# Reading a nanobody interface through its mutations

The target is a bacterial nucleotidyltransferase domain-containing protein, possibly a single domain of it. The site consists largely of loops, bordered by helices and strands, and the binder is a nanobody.

Target sequence: MDKQQAINLVRRYADVIRGQFPVRKVVLFGSYAHDTAHEYSDIDVAVLVEHIEGDLLDLEATLFRLGRGVDYRIEPVLREEGHDPSGLTAEILRTGHVVYSAV

Starting nanobody: QVQLVESGGGLVQAGGSLRLACIASGRTSSIKAMAWFRQAPGKEREFVAAIYLLTGFTYYGESVKGRFTISRDNAKNTVYLQMNRLKPEDTAVYFCAAATRPVGLGFLESEFDFWGQGTQVTVSS

Co-folded model of the target and the binder:
């Protein structure tokens, strides 16, 4: 699977999860974003919301389940926009490919 | 089809509280988000609060943030609006709305497919 095919899958994933999450951005990152992916690489996806509410484990399980309906390789992480003590979200935004952004 | 019925409106003095309820019926499994809007006489309909039914995420209009709380009881297909510290400016008809498609973070009226008839809230000074 090439990078454009991964982007198209992530775009479909963004449409599915927007029905359930107040999505700010969806970002393809990891090996597909760096052009180092191989045939069985995971599709790493960051889902950014303004503020995380509720049980994080349940929310991440929901993101994973919705991804299985699109492509089994989707590996989502839920990130809080504007709260990034590790700097991971900033790195994802700098090096990744933004597939969806809310206004 | 989805049917929405609001209740809990009434007359209350400034500083008081009311709790609105919106009961959904019909094809309720198709609903992704529910919201409250309000319309004062001579004004456009204004977004008040929204909740995503599966995840419980909430959103509030700036004028009600900190005073109003939206909540859900999925077993009863009901969404509530707890309105505290009410002001005369909160006087309006409050409408329940439901979306079966993804909604943007602007919560536009056009994104909501089904609407209730509205319930009157009147806050006296």

Every structure and binding outcome here is predicted from modelled complexes, not measured. Numbering is sequential along each chain, not by an antibody scheme. All mutations are in the binder, and each candidate is compared with the template, the best design so far.

## Candidate 1: R101K

Problem: Arg101 in CDR3 has no steady contact with the target. How would R101K change the predicted interaction?

Solution: It likely wouldn't change it. Lysine keeps the positive charge and makes no steady contact either. The template stays.

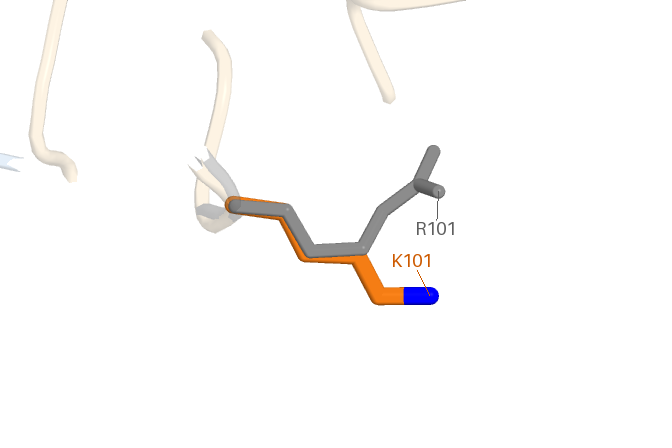
R101K, with no target residue near enough to draw; close-ups show old side chains in gray, new ones in orange and target residues in blue. Dashes in these pictures mark polar contacts in a single prediction; the text goes by what most predictions agree on, which may be fewer bonds.

## Candidate 2: L105F

Problem: Leu105 in CDR3 rests against target Pro22 and Arg24. Is L105F favourable for binding?

Solution: No, it is predicted to be unfavourable and is dropped. The model cannot place the binder reliably; a rigid ring may fit poorly where leucine sits.

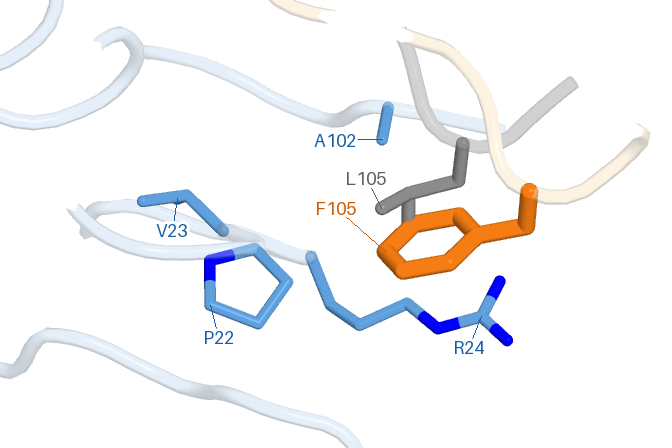
L105F with target Pro22, Val23, Arg24 and Ala102.

## Candidate 3: T55V

Problem: Thr55 in CDR2 hydrogen-bonds to the backbone of target Gln20 and packs against Gln20, Phe21 and Leu59. Does T55V reduce predicted affinity?

Solution: Yes, greatly, so Thr55 stays. No dependable pose emerges. Valine has nearly threonine's shape but lacks its hydroxyl, suggesting that the hydrogen bond matters.

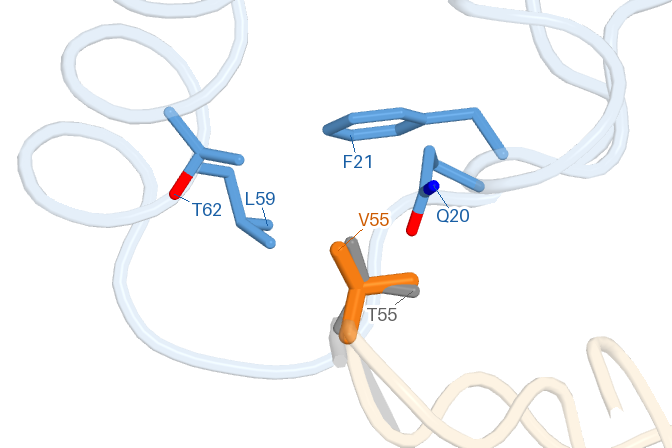
T55V with target Gln20, Phe21, Leu59 and Thr62.

## Candidate 4: L105A

Problem: Leu105 leans on target Pro22 and Arg24. If the binder carried L105A, would binding get stronger?

Solution: No, it is predicted to weaken, and Leu105 stays. The pose is uncertain, but a methyl group is probably too short to replace leucine's packing.

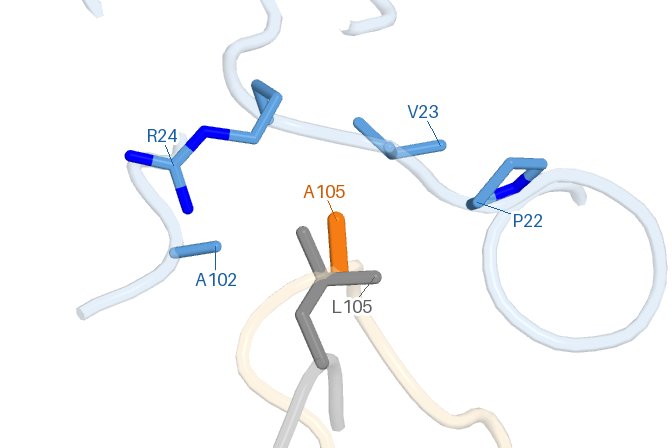
L105A with target Pro22, Val23, Arg24 and Ala102.

## Candidate 5: L108E

Problem: Leu108 in CDR3 has no lasting target contact. Would the binder bind better or worse after L108E?

Solution: Neither; predicted binding is similar, and the template stands. Glutamate also finds no steady partner, which probably explains why the new charge is tolerated.

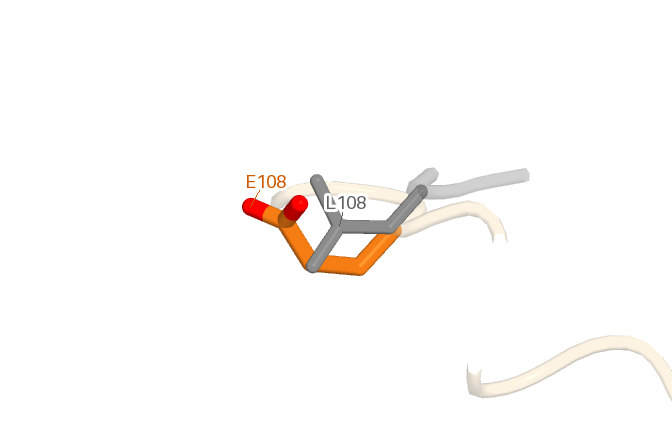
L108E, with no target residue near enough to draw.

## Candidate 6: K32L/L108E/E111D

Problem: Lys32 in CDR1 touches target Gly19, while Leu108 and Glu111 in CDR3 make no steady contact. How would K32L/L108E/E111D change the interaction?

Solution: It is predicted to strengthen it, and this candidate becomes the template. Leu32 still meets Gly19, and Glu108 and Asp111 have no steady partners. Binder Leu54 gains a backbone hydrogen bond to target Gln20, while binder Tyr59 loses its bond to target Glu50. Nonpolar leucine may suit the glycine surface better than lysine, but no single mutation can be credited; only L108E has been tested alone, and it was neutral.

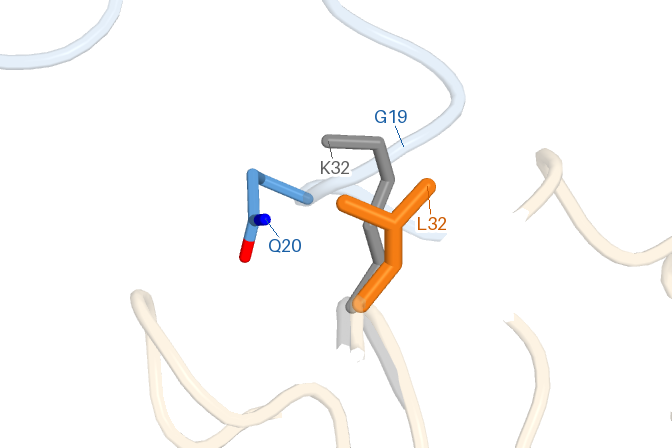
K32L with target Gly19 and Gln20.

## Candidate 7: Y52H

Problem: Tyr52 in CDR2 lies across target Gly19, Gln20, Phe21 and Pro22. Is Y52H a favourable change?

Solution: No, it is predicted to be highly unfavourable and is set aside. The binder's placement becomes uncertain. Histidine's smaller, more polar ring probably cannot cover this stretch as tyrosine does.

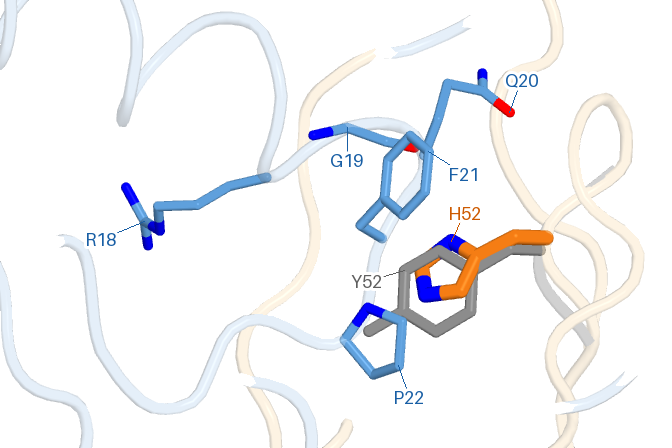
Y52H with target Arg18 through Pro22.

## Candidate 8: R101K

Problem: Arg101 still lacks a steady target contact in the current template. Does R101K reduce affinity here?

Solution: No, predicted affinity stays about the same, and so does the template. Lysine again has no steady partner.

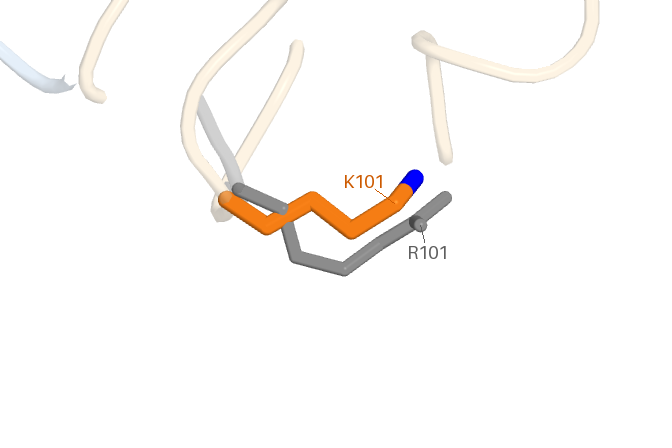
R101K, with no target residue close enough to show.

## Candidate 9: G104N

Problem: Gly104 in CDR3 has no consistent target contact. If the binder carried G104N, would binding get stronger?

Solution: Yes, it is predicted to get stronger, and G104N joins the template. Asn104 hydrogen-bonds to target Arg18. An amide oxygen suits arginine's hydrogen-bond donors, so this added contact probably accounts for the gain.

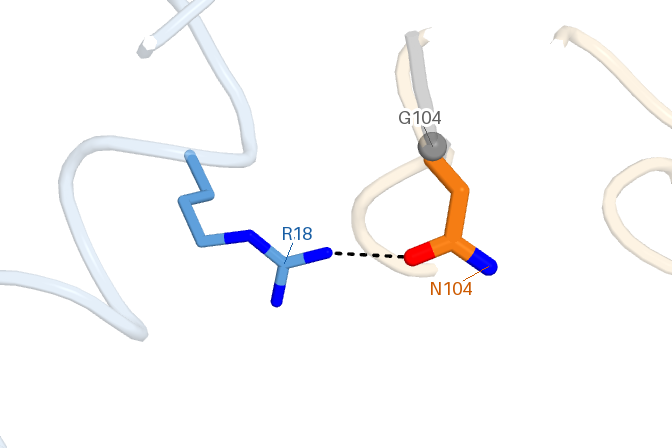
G104N with target Arg18.

## Candidate 10: Y59K

Problem: Tyr59 in CDR2 now only grazes target Glu50. Would the binder bind better or worse after Y59K?

Solution: Better, the model predicts, and Y59K is carried forward. Lysine also just brushes Glu50, so the contacts do not explain the gain. Loose attraction between opposite charges is one possibility.

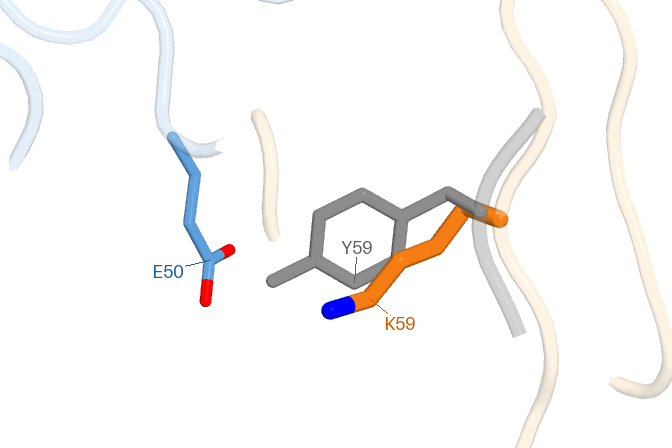
Y59K with target Glu50.

## Candidate 11: F57S

Problem: Phe57 in CDR2 nestles among target Phe21, Pro22, Ile52, Glu53 and Leu59. How would F57S change the interaction?

Solution: It is predicted to weaken it greatly, so Phe57 stays. Serine reaches only Pro22, and the loss likely comes from uncovering a mostly hydrophobic patch.

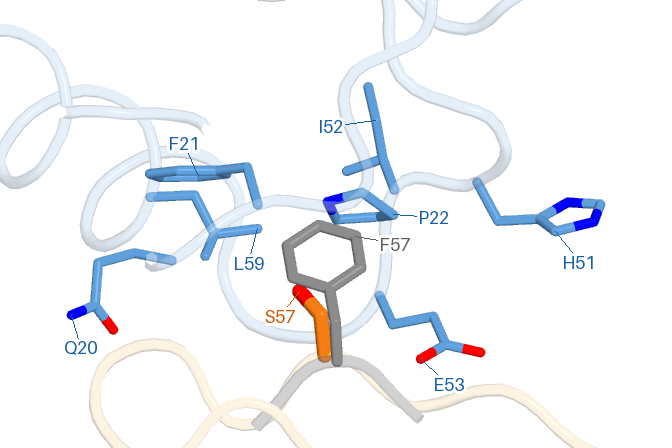
F57S with target Phe21, Pro22, Ile52, Glu53, Leu59 and neighbours.

## Candidate 12: L54N/T55M/G56N

Problem: In CDR2, Leu54 packs against target Gln20 and bonds to it through its own backbone. Thr55 bonds to Gln20's backbone and touches Gln20, Phe21 and Leu59, while Gly56 skims target Glu53. Is L54N/T55M/G56N favourable?

Solution: No, it is predicted to be very unfavourable and is discarded. No reliable pose is found. Losing the threonine hydroxyl could contribute, as T55V suggests, but the mutations' effects cannot be separated.

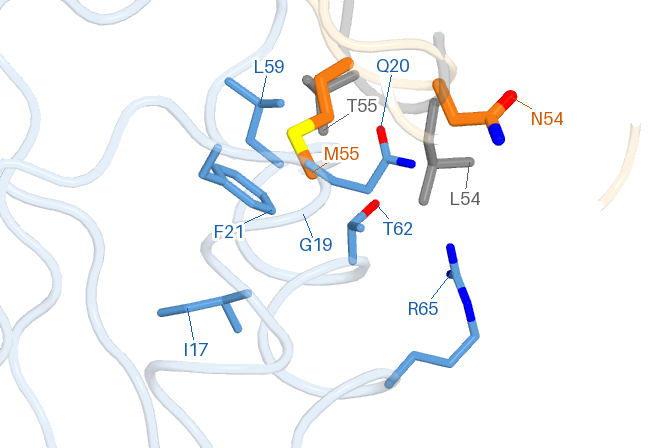
T55M and L54N laid onto the template's pose, with target residues including Gln20, Phe21 and Leu59.

## Candidate 13: Y52Q

Problem: Tyr52 covers the target from Gly19 to Pro22. Does Y52Q reduce affinity?

Solution: Yes, predicted affinity falls sharply, and Tyr52 stays. Glutamine touches only target Gln20. Binder Leu32 loses target Gly19, and binder Pro102 loses target Arg18 and Gly19. Binder Asn104 gains packing against target Arg18 and hydrogen bonds to target Tyr100 and the Val23 backbone, without making up the loss. Tyrosine's broad ring seems to help seat the neighbouring loops.

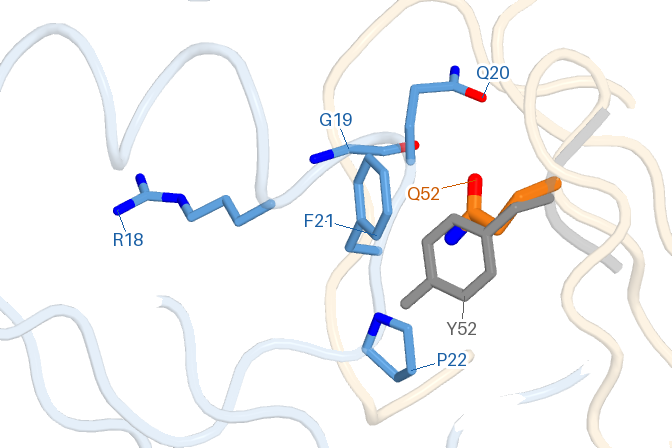
Y52Q with target Arg18 through Pro22.

## Candidate 14: L54W

Problem: Leu54 meets target Gln20 through packing and a backbone hydrogen bond. If the binder carried L54W, would binding get stronger?

Solution: No, it is predicted to weaken greatly, and the template stands. Tryptophan still touches Gln20, but the hydrogen bond is gone, perhaps because the bulky ring shifts the loop.

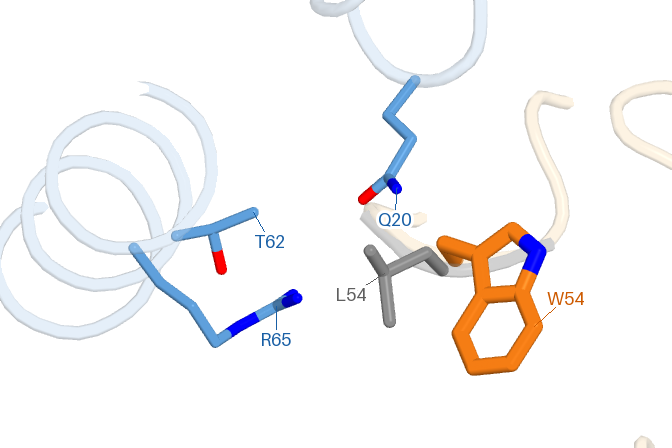
L54W with target Gln20, Thr62 and Arg65.

## Candidate 15: L105V

Problem: Leu105 now contacts target Pro22, Arg24 and Ala102. Would the binder bind better or worse after L105V?

Solution: Much worse, by prediction, so Leu105 stays. Valine keeps Pro22 and Arg24 but misses Ala102. Being hydrophobic appears insufficient without leucine's length and shape.

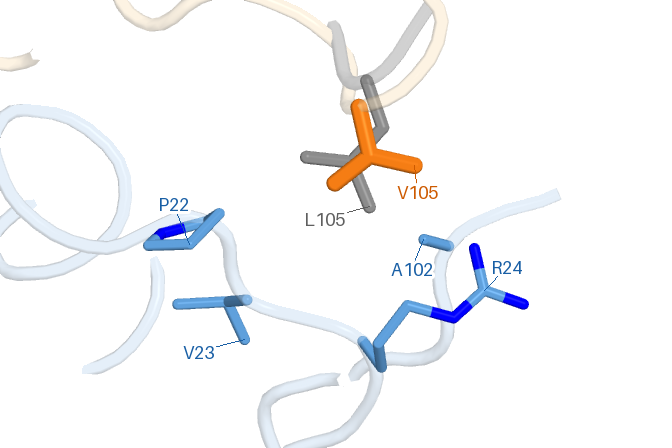
L105V with target Pro22, Val23, Arg24 and Ala102.

## Candidate 16: P102Q

Problem: Pro102 in CDR3 sits against target Arg18 and Gly19. How would P102Q change the interaction?

Solution: It is predicted to weaken it and is not kept. Glutamine touches Arg18 but not Gly19, and binder Leu54 loses its backbone bond to target Gln20. Proline's compact, rigid ring may help keep the binder seated.

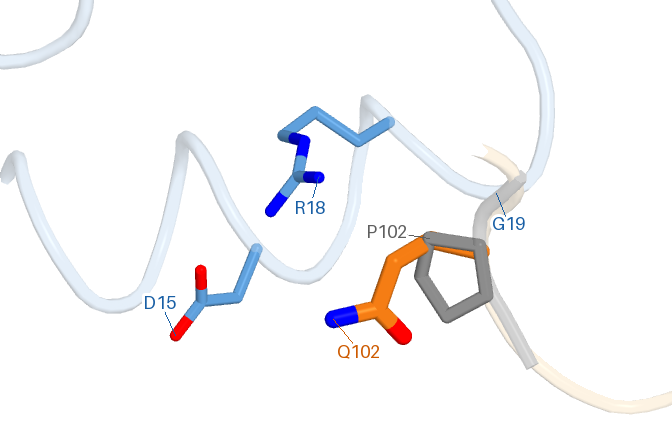
P102Q with target Asp15, Arg18 and Gly19.

## Candidate 17: L105E

Problem: Leu105 packs against target Pro22, Arg24 and Ala102. Is L105E favourable for binding?

Solution: No, it is predicted to be strongly unfavourable and is dropped. Glutamate forms a salt bridge with Arg24 and touches Ala102, but loses Pro22. The charge pair apparently cannot replace well-fitted nonpolar packing.

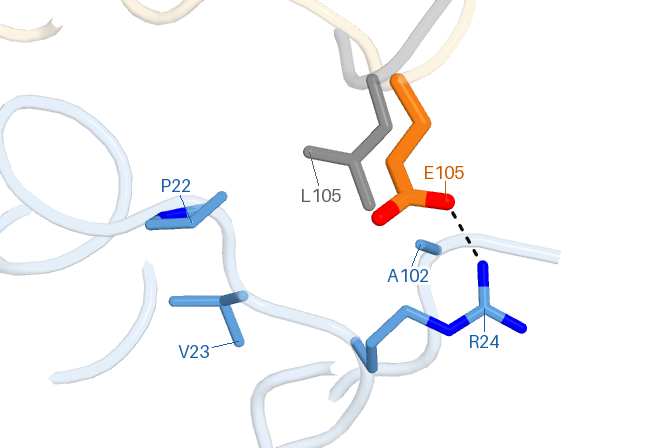
L105E with target Pro22, Val23, Arg24 and Ala102.

## Candidate 18: L54Y

Problem: Leu54 rests on target Gln20 and offers it a backbone hydrogen bond. Does L54Y reduce affinity?

Solution: Yes, predicted affinity drops, and Leu54 stays. Tyrosine packs against Gln20 without that bond, and binder Tyr52 loses target Gly19. As with tryptophan, the loop may sit differently.

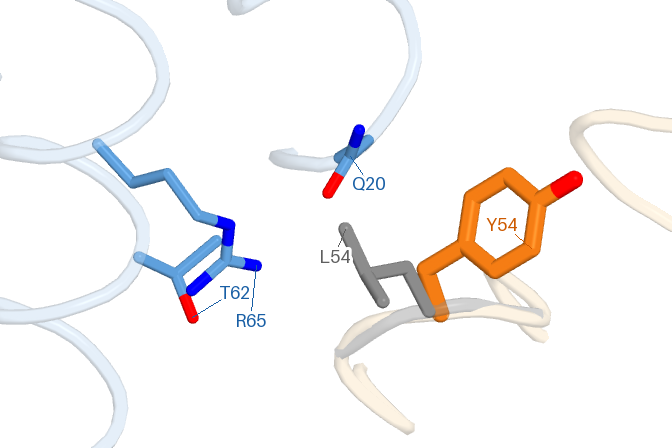
L54Y with target Gln20, Thr62 and Arg65.

## Candidate 19: L54S

Problem: Leu54 engages target Gln20 by packing and a backbone bond. If the binder carried L54S, would binding get stronger?

Solution: No, it is predicted to weaken, and the template stands. Serine touches Gln20 and forms a side-chain hydrogen bond to it, but the backbone bond disappears and binder Tyr52 loses target Gly19. Since small and large replacements both lose that bond, leucine's particular shape probably helps position the loop.

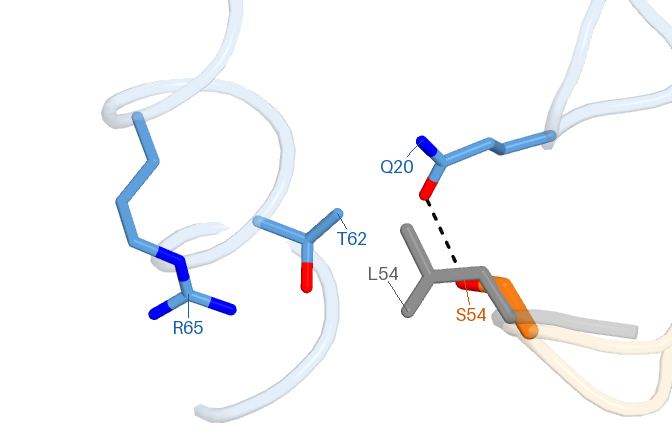
L54S with target Gln20, Thr62 and Arg65.

## What this target wants

The best design is candidate 10, carrying K32L/Y59K/G104N/L108E/E111D. It is predicted to bind far better than the starting nanobody, and its interface is modelled with confidence.

Final sequence: QVQLVESGGGLVQAGGSLRLACIASGRTSSILAMAWFRQAPGKEREFVAAIYLLTGFTKYGESVKGRFTISRDNAKNTVYLQMNRLKPEDTAVYFCAAATRPVNLGFEESDFDFWGQGTQVTVSS

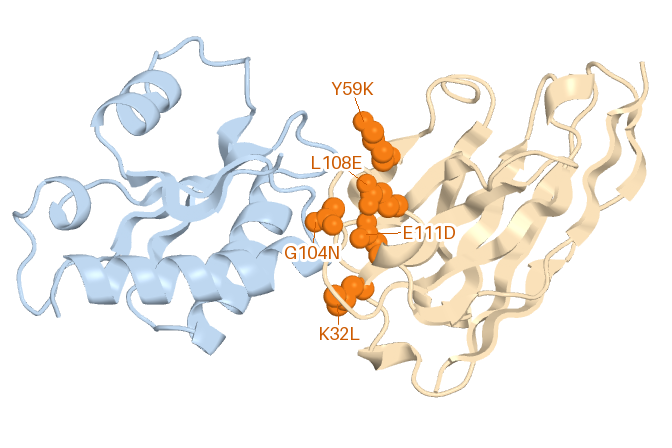
The whole final complex, with the target pale blue, the binder pale orange and side chains that differ from the start as orange spheres.

The predictions favour an interface centred on target Arg18 through Arg24, with CDR2 carrying much of it. They favour broad aromatic rings at binder positions 52 and 57: tyrosine across target Gly19 to Pro22, and phenylalanine in the patch around target Phe21, Ile52 and Leu59. Between them, leucine at 54 and threonine at 55 support hydrogen bonds to target Gln20. Binder Thr58, never mutated, bonds to target Glu53.

In CDR3, they favour proline at 102 against target Arg18 and Gly19, asparagine at 104 as a partner for Arg18, and leucine at 105 against target Pro22, Arg24 and Ala102. Lysine at binder position 59 is favoured for unclear reasons, and leucine at 32 is supported only as part of a combination. Positions 101 and 108 tolerate the changes tried.

The predictions argue against shrinking either aromatic anchor, removing the Thr55 hydroxyl, or swapping Leu54 or Leu105 for larger or smaller side chains. They also discourage trading close packing for a new hydrogen bond or salt bridge: the added polar contact that appears to help, at binder position 104, comes where there was no steady contact to lose.